The target was the Swiss Army Knife 2H phosphoesterase domain-containing protein from the Vibrio harveyi group: MQTELLKDKLGNEYLAVIVPECLIRETLNSFYAHVGESEFSQMTQRQQIRDRGHYHLTALISPEFHLLKEEQQSSLVNQAVDLQILGLGRVIKDEQRCYYAVASSAAIAHLRESLGLPVKDLHITLGFTQYDIHGVDKGITTLIKGVSNA

The starting design was a 64-residue minibinder: QSSSSKLSKEARKIEILEELLFYLQYFRRKMANPKVSEEDKKRAIKIMIKLFIKGLEVVEEIDD

Here is the predicted structure of the unmutated complex.
């Protein structure tokens, strides 16, 4: 897997990784078991429509990426990354629920440290009730007990 | 328009609003940080405006 540019909801580029389904299949199965067939089908369909049939992980958000010099921006694209999936996470806000695979990456952590950026919770959105929830912690503290990858 | 299409457009508006709020939270924290130089704060404001202007193009495309 390697870094690439995606566009956020405002059309601004950010640094991300497209994640193959096989890497998160166990976490998707945990999600299905946790919410049941009906909610799983609805929530994952909304995510797949939003993300055009893909799963992705954000390495740098658009503000972080665009605050870099153009030379730095170019050097960060097509970089090899590792991902490890820690389990199924959930956040609830304003009657909305968002489910994701919680992830870690030594490569992304090193990249962020070299840029002077804070540690970032890494996640891969799997589904949501109506819309995704942003600006909240989605790291290991949000793992659903009993559904983490062993 | 179908009911499904209308719900999709409303969800997109909410997602755009949430993204704008996320940007504002990010830049507000940067402005409030005393360790960020005045030069870096000025650059951050310029970049924030640029990112919001790009968002205007997306908003223009919603209501069709």
């Amino acid at each position: 897997m390697q870094t690439e540019l995606l566009k956020d909801k405002l059309g601004n580029e950010y640094l991300a990784v497209i994640v193959p389904e096989c890497l998160i299949r166990e976490t998707l199965n945990s999600f299905y078991a946790h919410v049941g067939e009906s909610e799983f089908s609805q929530m994952t369909q909304r995510q797949q429509i939003r993300d055009r049939g893909h799963y992705h992980l954000t390495a740098l958000i658009s503000p972080e990426f665009h605050l870099l010099k153009e030379e730095q921006q170019s050097s960060l694209v097509n970089q090899a990354v590792d991902l490890q999936i820690l389990g199924l996470g959930r956040v609830i806000k304003d009657e909305q629920r968002c489910y994701y695979a919680v992830a870690s990456s030594a490569a992304i952590a090193h990249l962020r440290e070299s840029l002077g950026l804070p540690v970032k919770d890494l996640h891969i959105t799997l589904g949501f009730t109506q819309y995704d929830i942003h600006g909240v912690d989605k790291g290991i503290t949000t793992l659903i007990k009993g559904v983490s990858n062993a | 328009q179908s009911s499904s299409s209308k719900l999709s457009k409303e969800a997109r508006k909410i997602e755009i609003l949430e993204e704008l709020l996320f940007y504002l939270q990010y830049f507000r924290r940067k402005m409030a940080n005393p360790k960020v130089s005045e030069e870096d704060k000025k650059r951050a404001i310029k970049i924030m405006i640029k990112l919001f202007i790009k968002g205007l193009e997306v908003v223009e495309e919603i209501d069709d």

The site spanned the target's Asp8 to Asn12, a largely helical patch from Ile61 to Lys69, and a loop from Gln130 to Gly135. The binder's first helix reached all three regions, while its second lay against the first two. All structures and binding outcomes here are predictions drawn from modelled interfaces, not measurements.

## Round 1: Glu15Asp/Tyr26Leu

In the binder's first helix, Glu15 touched target Lys9 and Tyr131, while Tyr26 covered target Ile61, Pro63, Glu64 and Leu67. The modelled interaction got much weaker. Asp15 kept only target Lys9, and Leu26 only target Ile61 and Pro63, suggesting a loss of reach. The starting design was retained.

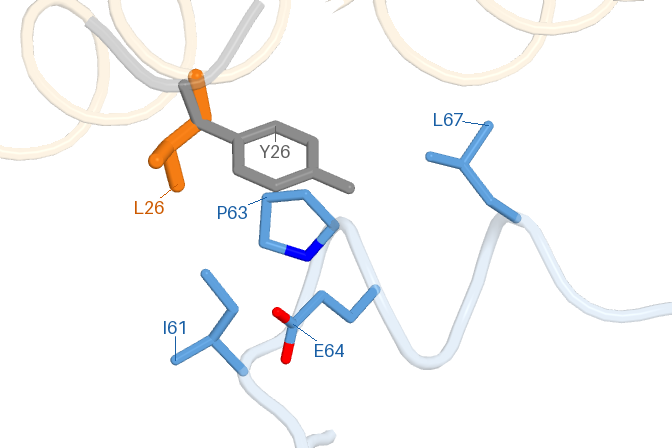
Tyr26Leu near target Ile61, Pro63, Glu64 and Leu67, with the old side chain gray, the new one orange and target residues blue. Throughout, dashed lines are the polar contacts of just the one model drawn; some don't hold up in repeat predictions, and the text doesn't count them.

## Round 2: Leu20Val/Phe22Ile

Binder Leu20 rested on target Leu10, and Phe22 on target Ile61 and Gly135. This pair was predicted to strengthen binding, giving a new best design so far. Val20 still met target Leu10, Ile22 touched target His134, and binder Gly55 gained a backbone hydrogen bond to target Leu10. Smaller side chains may have let the helices settle closer.

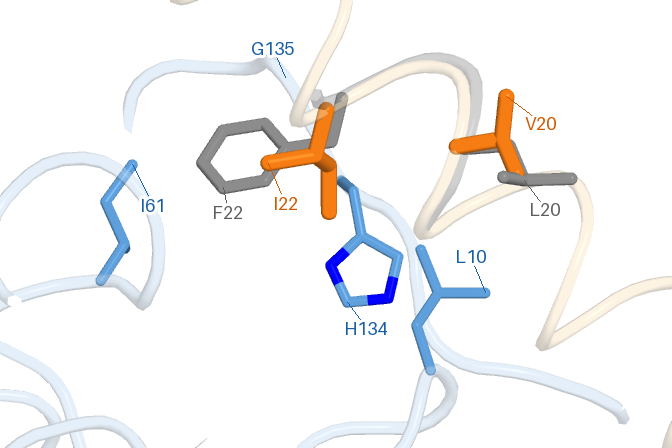
Phe22Ile and Leu20Val with target Leu10, Ile61, His134 and Gly135.

## Round 3: Ala44Lys/Leu51Ile

In the binder's second helix, Ala44 grazed target Leu67. Leu51 lay against target Asn12, Pro63 and His66, its backbone hydrogen-bonded to that asparagine. The edits were computed to be highly unfavorable. The variant could not be placed reliably on the target, so no contacts explained the result.

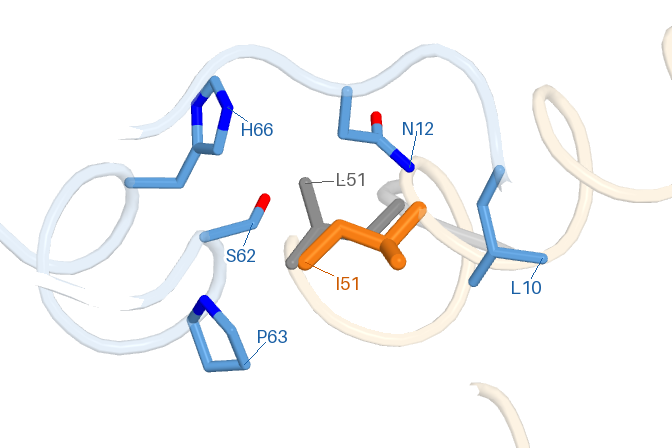
Leu51Ile beside target Asn12, Pro63 and His66.

## Round 4: Glu18Gln/Glu19Ile/Ile22Val/Gln25Leu

Binder Glu18 and Ile22 touched target His134, Glu19 lay against target Lys9, Leu10 and the like-charged Asp8, and Gln25 had no lasting partner. The variant was a better predicted binder and became the best design so far.

Gln18 hydrogen-bonded to the target backbone at Asp132 and His134, and Ile19 nestled against target Lys9, Leu10 and His134. Val22 and Leu25 made little or no contact, while binder Glu15 gained a salt bridge to target Arg50. Removing negative charge near the target's aspartates plausibly helped, though no edit was isolated.

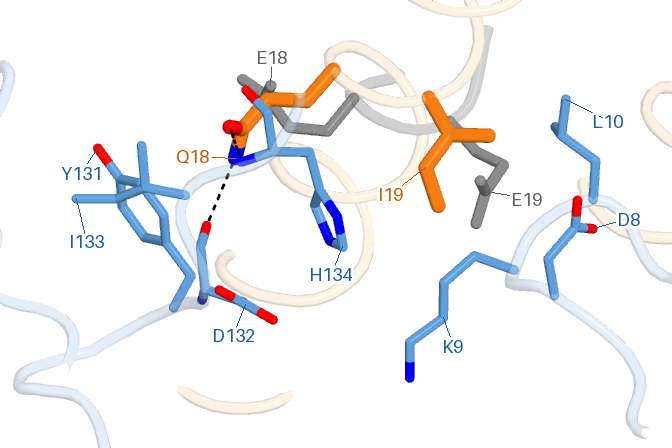
Glu19Ile and Glu18Gln with target Asp8, Lys9, Leu10, Asp132 and His134.

## Round 5: Ser5Thr/Gln18Arg/Arg43Lys/Val58Lys

Binder Ser5 had no regular contact, Gln18 held the target's His134 loop, Arg43 bonded to the target backbone at Leu67 and Leu68, and Val58 touched target Leu10. Predicted binding weakened sharply. Arg18 formed a salt bridge with target Asp94 but approached the target's positive Lys93 and gave up the backbone hydrogen bonds, perhaps a costly exchange.

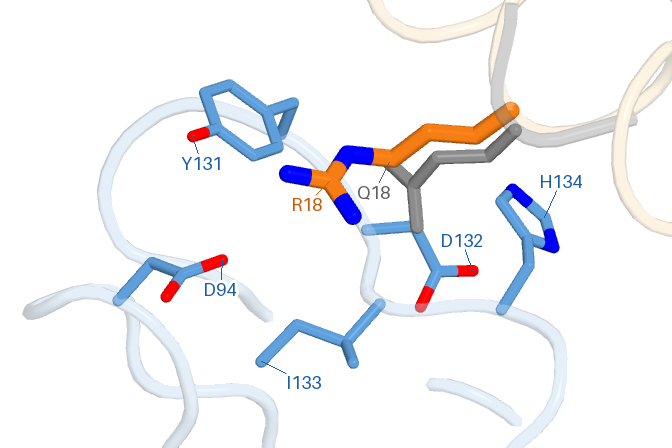
Gln18Arg near target Asp94, Tyr131, Asp132 and His134.

## Round 6: Glu15Trp/Ile19Leu/Ala44Phe/Leu51Lys

Binder Glu15 formed salt bridges with target Lys9 and Arg50, Ile19 touched target Leu10, Ala44 skimmed target Leu67, and Leu51 met target Pro63. The result was a far poorer predicted binder. It sat differently, with Trp15 against the target residues that binder Leu51 had covered. Losing both the salt bridges and that leucine may have undone the original arrangement.

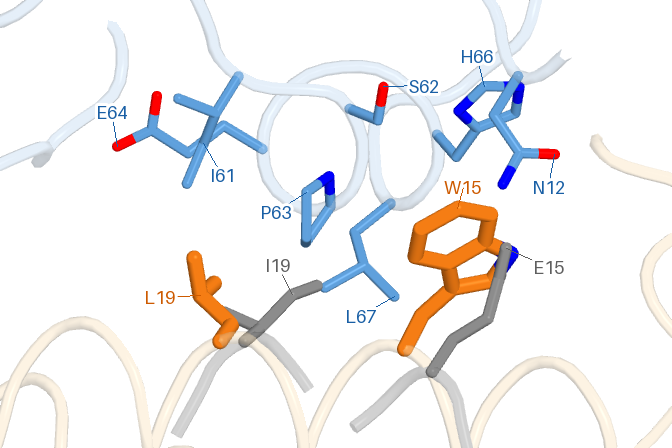
Glu15Trp and Ile19Leu near target Asn12, Pro63, His66 and Leu67, with the old binder laid onto the new pose.

## Round 7: Ala11Met/Gln18Tyr/Lys30Phe/Ala44Tyr

Binder Ala11 touched target Tyr131, Gln18 bonded to the target backbone, and Lys30 and Ala44 brushed target Leu67. These larger replacements were computed to be strongly unfavorable. Phe30 and Tyr44 added packing, but Tyr18 lacked glutamine's hydrogen bonds and binder Glu15 lost its bridge to target Arg50. Extra bulk apparently could not replace those polar contacts.

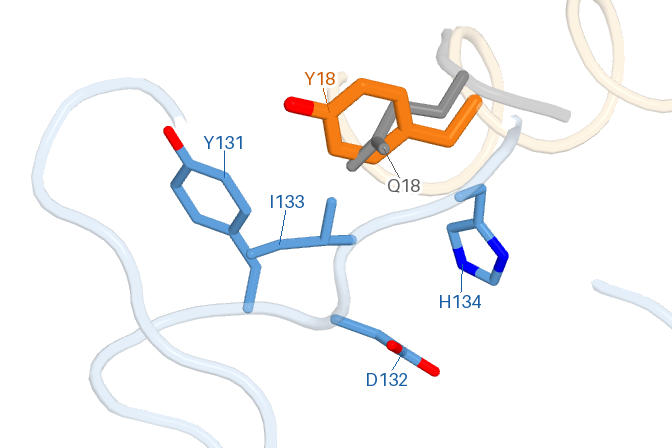
Gln18Tyr beside target Tyr131, Asp132, Ile133 and His134.

## Round 8: Arg43Lys/Leu51Phe

Binder Arg43 held the target backbone at Leu67 and Leu68, while Leu51 sat among target Asn12, Pro63 and His66. The edits were predicted to weaken binding. Lys43 lost the bond to target Leu68. Phe51 additionally reached target Ser62 but lost its backbone bond to target Asn12, suggesting that the ring fitted less well.

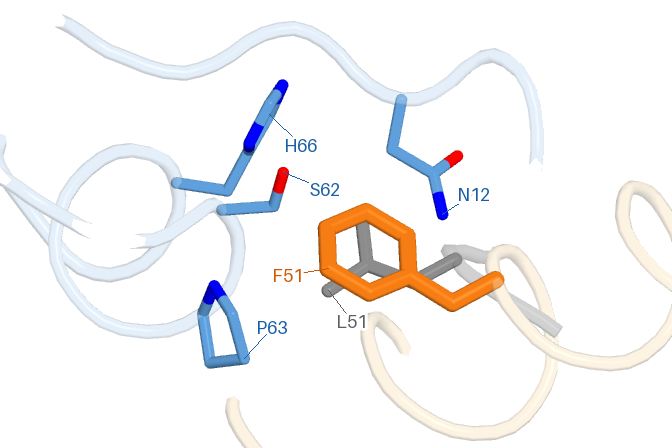
Leu51Phe among target Asn12, Ser62, Pro63 and His66.

## Round 9: Leu25Arg/Tyr26Leu

Binder Leu25 had no consistent partner, and Tyr26 lay over target Pro63, Glu64 and Leu67. Predicted binding was about the same, so the round 4 design stayed. Arg25 grazed target Gly135, and Leu26 met target Ile61, Pro63 and Glu64. An aromatic ring at binder position 26 seemed dispensable here.

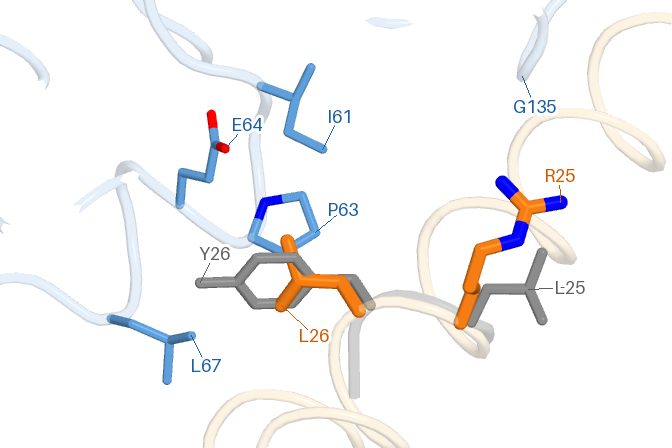
Tyr26Leu and Leu25Arg with target Ile61, Pro63, Glu64, Leu67 and Gly135.

## Round 10: Leu51Phe/Lys54Arg

Binder Leu51 and Lys54 both touched target Asn12, and the lysine also met target Gly11. This variant was a poorer predicted binder. Arg54 shifted to target Leu10, while Phe51 and binder Tyr23 both lacked the earlier hydrogen bonds to target Asn12. As in round 8, phenylalanine was a plausible cause, though it was not changed alone.

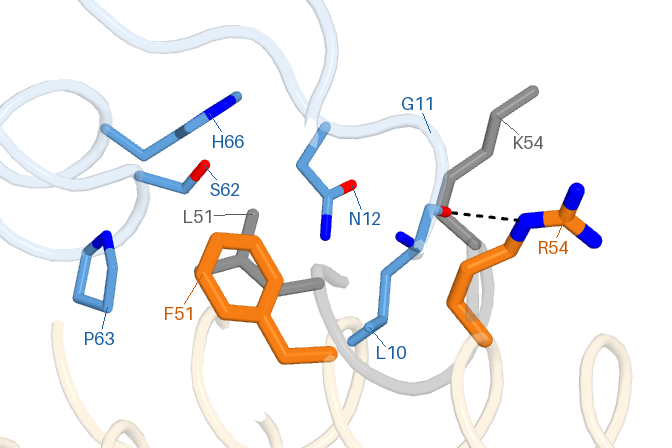
Leu51Phe and Lys54Arg near target Leu10, Gly11, Asn12 and Pro63.

## Round 11: Glu15Asp/Arg43Lys

Binder Glu15 paired with target Lys9 and Arg50 and bonded to the target's Asp132 backbone, while Arg43 held target Leu67 and Leu68. The modelled interaction got weaker. Asp15 only brushed its former partners, and Lys43 made no lasting contact. Both edits preserved charge, but aspartate, a methylene shorter, probably could not reach far enough.

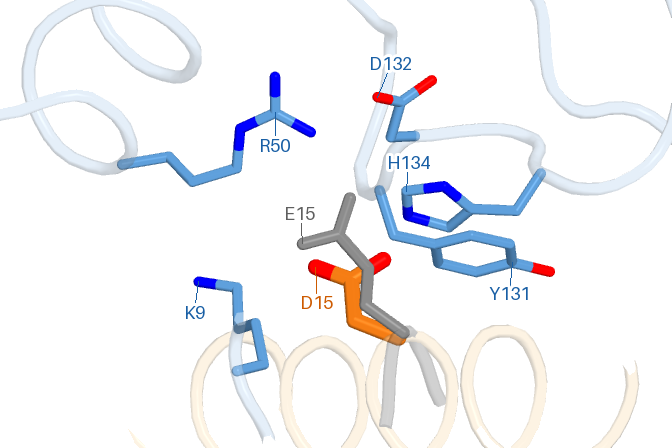
Glu15Asp with target Lys9, Arg50, Tyr131, Asp132 and His134.

## Round 12: Ala11Ile/Val20Tyr/Arg43Ile/Leu51His

The four old binder residues touched target Tyr131, Leu10, Leu67 and Pro63, respectively. Replacing them was predicted to weaken binding greatly. His51 gained a hydrogen bond to target Ser62, but hydrogen bonds involving backbone atoms disappeared at binder positions 15, 43, 51 and 55. The new rings may have nudged the helices out of place.

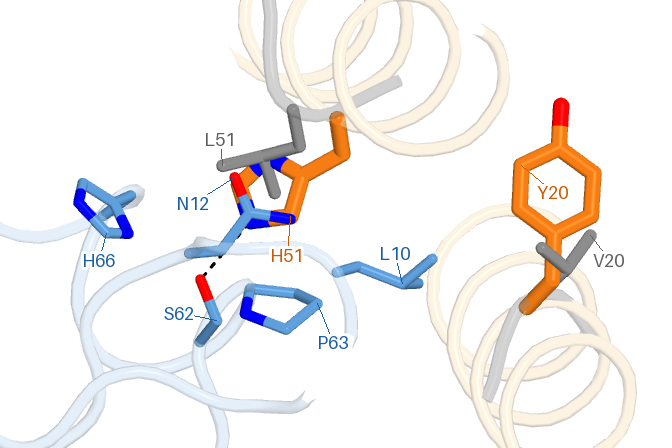
Leu51His and Val20Tyr beside target Leu10, Asn12, Ser62 and Pro63.

## Round 13: Glu15Asp/Tyr23Glu

Binder Glu15 bridged target Lys9 and Arg50. Tyr23 hydrogen-bonded to target Asp8 and Asn12 and leaned on target Leu10, Ser62 and Pro63. The pair was computed to be unfavorable. Asp15 again lost the salt bridges, a likely cost, while Glu23 kept only its packing against target Pro63 and brought negative charge near target Asp8.

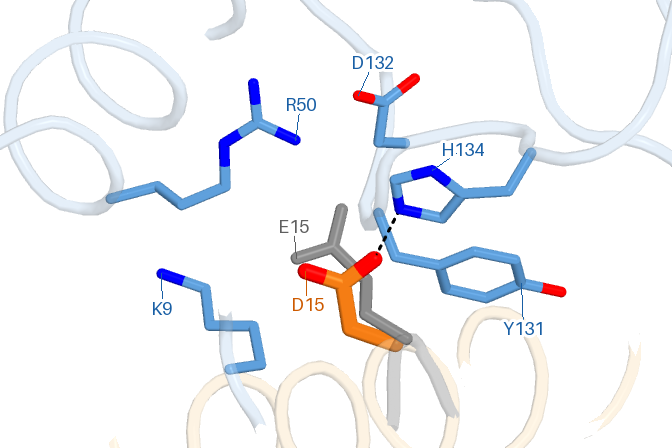
Glu15Asp near target Lys9, Arg50, Asp132 and His134.

## Round 14: Leu25Arg/Arg43Lys

Binder Leu25 lacked a stable contact, whereas Arg43 bonded to target Leu67 and Leu68. The modelled interaction held roughly level, and neither edit was kept. Lys43 merely skimmed target Leu67, and Arg25 bonded to the target's Gly135 backbone. Either Arg43's bonds mattered little or the new bond offset their loss.

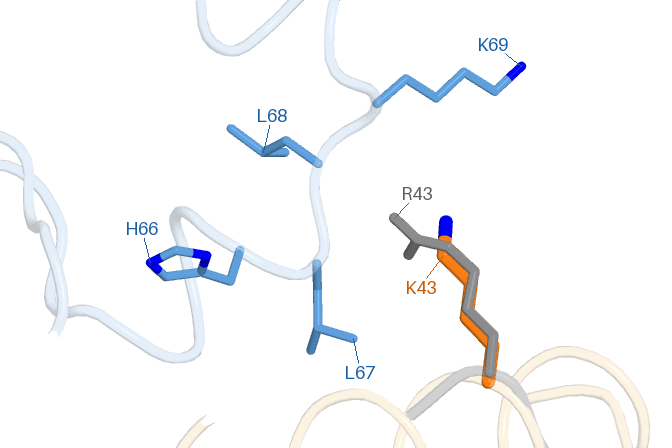
Arg43Lys beside target His66, Leu67, Leu68 and Lys69.

## Round 15: Tyr23Glu/Asp64Gln

Binder Tyr23 linked target Asp8 and Asn12, while the terminal Asp64 had no persistent contact. There was little change in predicted binding, and the best design so far stood. Glu23 again lost those hydrogen bonds and sat near target Asp8. The contacts did not explain this tolerance, but it pointed to Glu15Asp as the likelier problem in round 13.

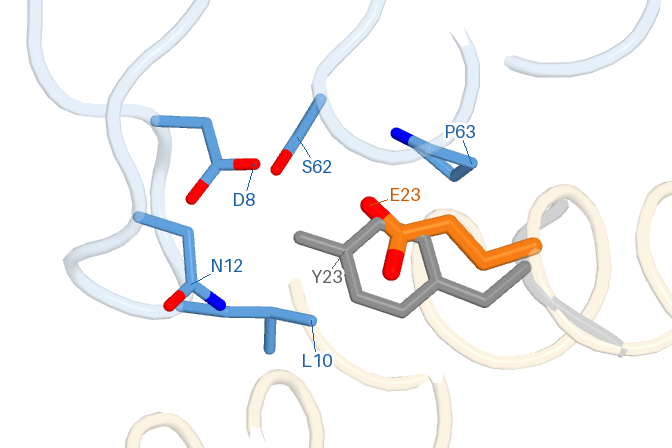
Tyr23Glu with target Asp8, Leu10, Asn12, Ser62 and Pro63.

## Round 16: Glu15Asp/Gln18Gly

Binder Glu15 and Gln18 both engaged target Asp132 and His134, and the glutamate also paired with target Lys9 and Arg50. Shortening both gave a poorer predicted binder. Asp15 kept only the bond to the target's Asp132 backbone, and Gly18 scarcely reached target His134. Insufficient reach was again the probable reason.

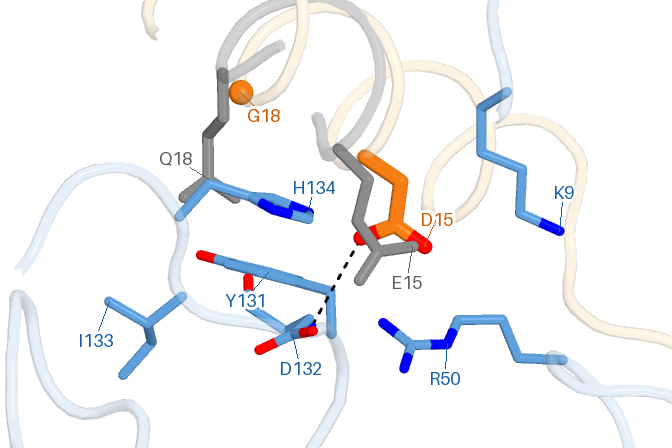
Glu15Asp and Gln18Gly near target Lys9, Arg50, Asp132 and His134.

## Round 17: Tyr23Lys/Arg43Lys

Binder Tyr23 spanned target Asp8, Asn12 and Pro63, and Arg43 held target Leu67 and Leu68. The two lysines were computed to be very unfavorable. No trustworthy bound arrangement emerged, leaving the cause uncertain. Since Arg43Lys was tolerated in round 14, Lys23 or the combination was the likelier culprit.

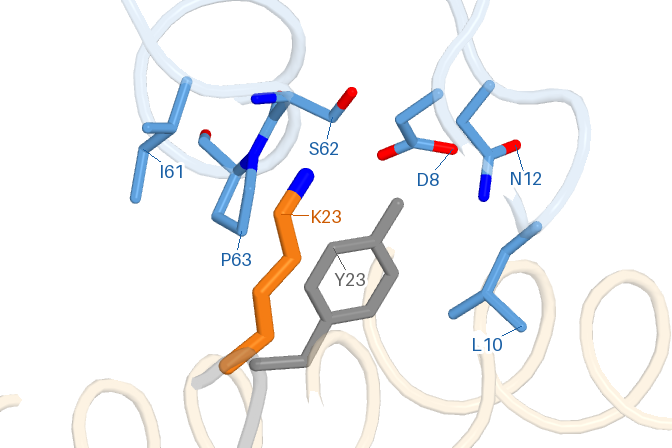
Tyr23Lys near target Asp8, Leu10, Asn12 and Pro63, with the variant laid onto the earlier design's pose.

## The overall best design

The round 4 design remained the best, with stronger predicted binding than the start. It carried Glu18Gln/Glu19Ile/Leu20Val/Phe22Val/Gln25Leu: QSSSSKLSKEARKIEILQIVLVYLLYFRRKMANPKVSEEDKKRAIKIMIKLFIKGLEVVEEIDD

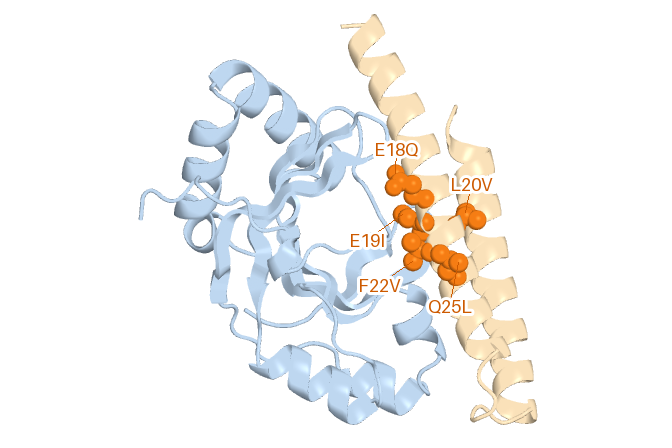
The final complex, with the target pale blue, the binder pale orange and side chains that differ from the start as orange spheres.

## What this target wants

On the binder's first helix, the predictions favored glutamate at 15, long enough to reach target Lys9 and Arg50, and neutral glutamine at 18 to hydrogen-bond to the target backbone at Asp132 and His134. They also favored compact hydrophobic residues at binder positions 19, 20 and 22, around target Leu10 and His134, although these arrived in groups and shared the credit.

On the second helix, they favored leucine at 51, fitted against target Asn12, Pro63 and His66. Every variant that replaced binder Glu15, Gln18 or Leu51 was a poorer predicted binder, though always with other edits present. Binder Tyr23, Tyr26 and Arg43 also carried contacts, but each was replaced in one combination without a clear predicted cost.

The predictions argued against shortening the binder's acid at 15, against lysine at 23, and against rings at 18 or 51 that added packing at the expense of hydrogen bonds.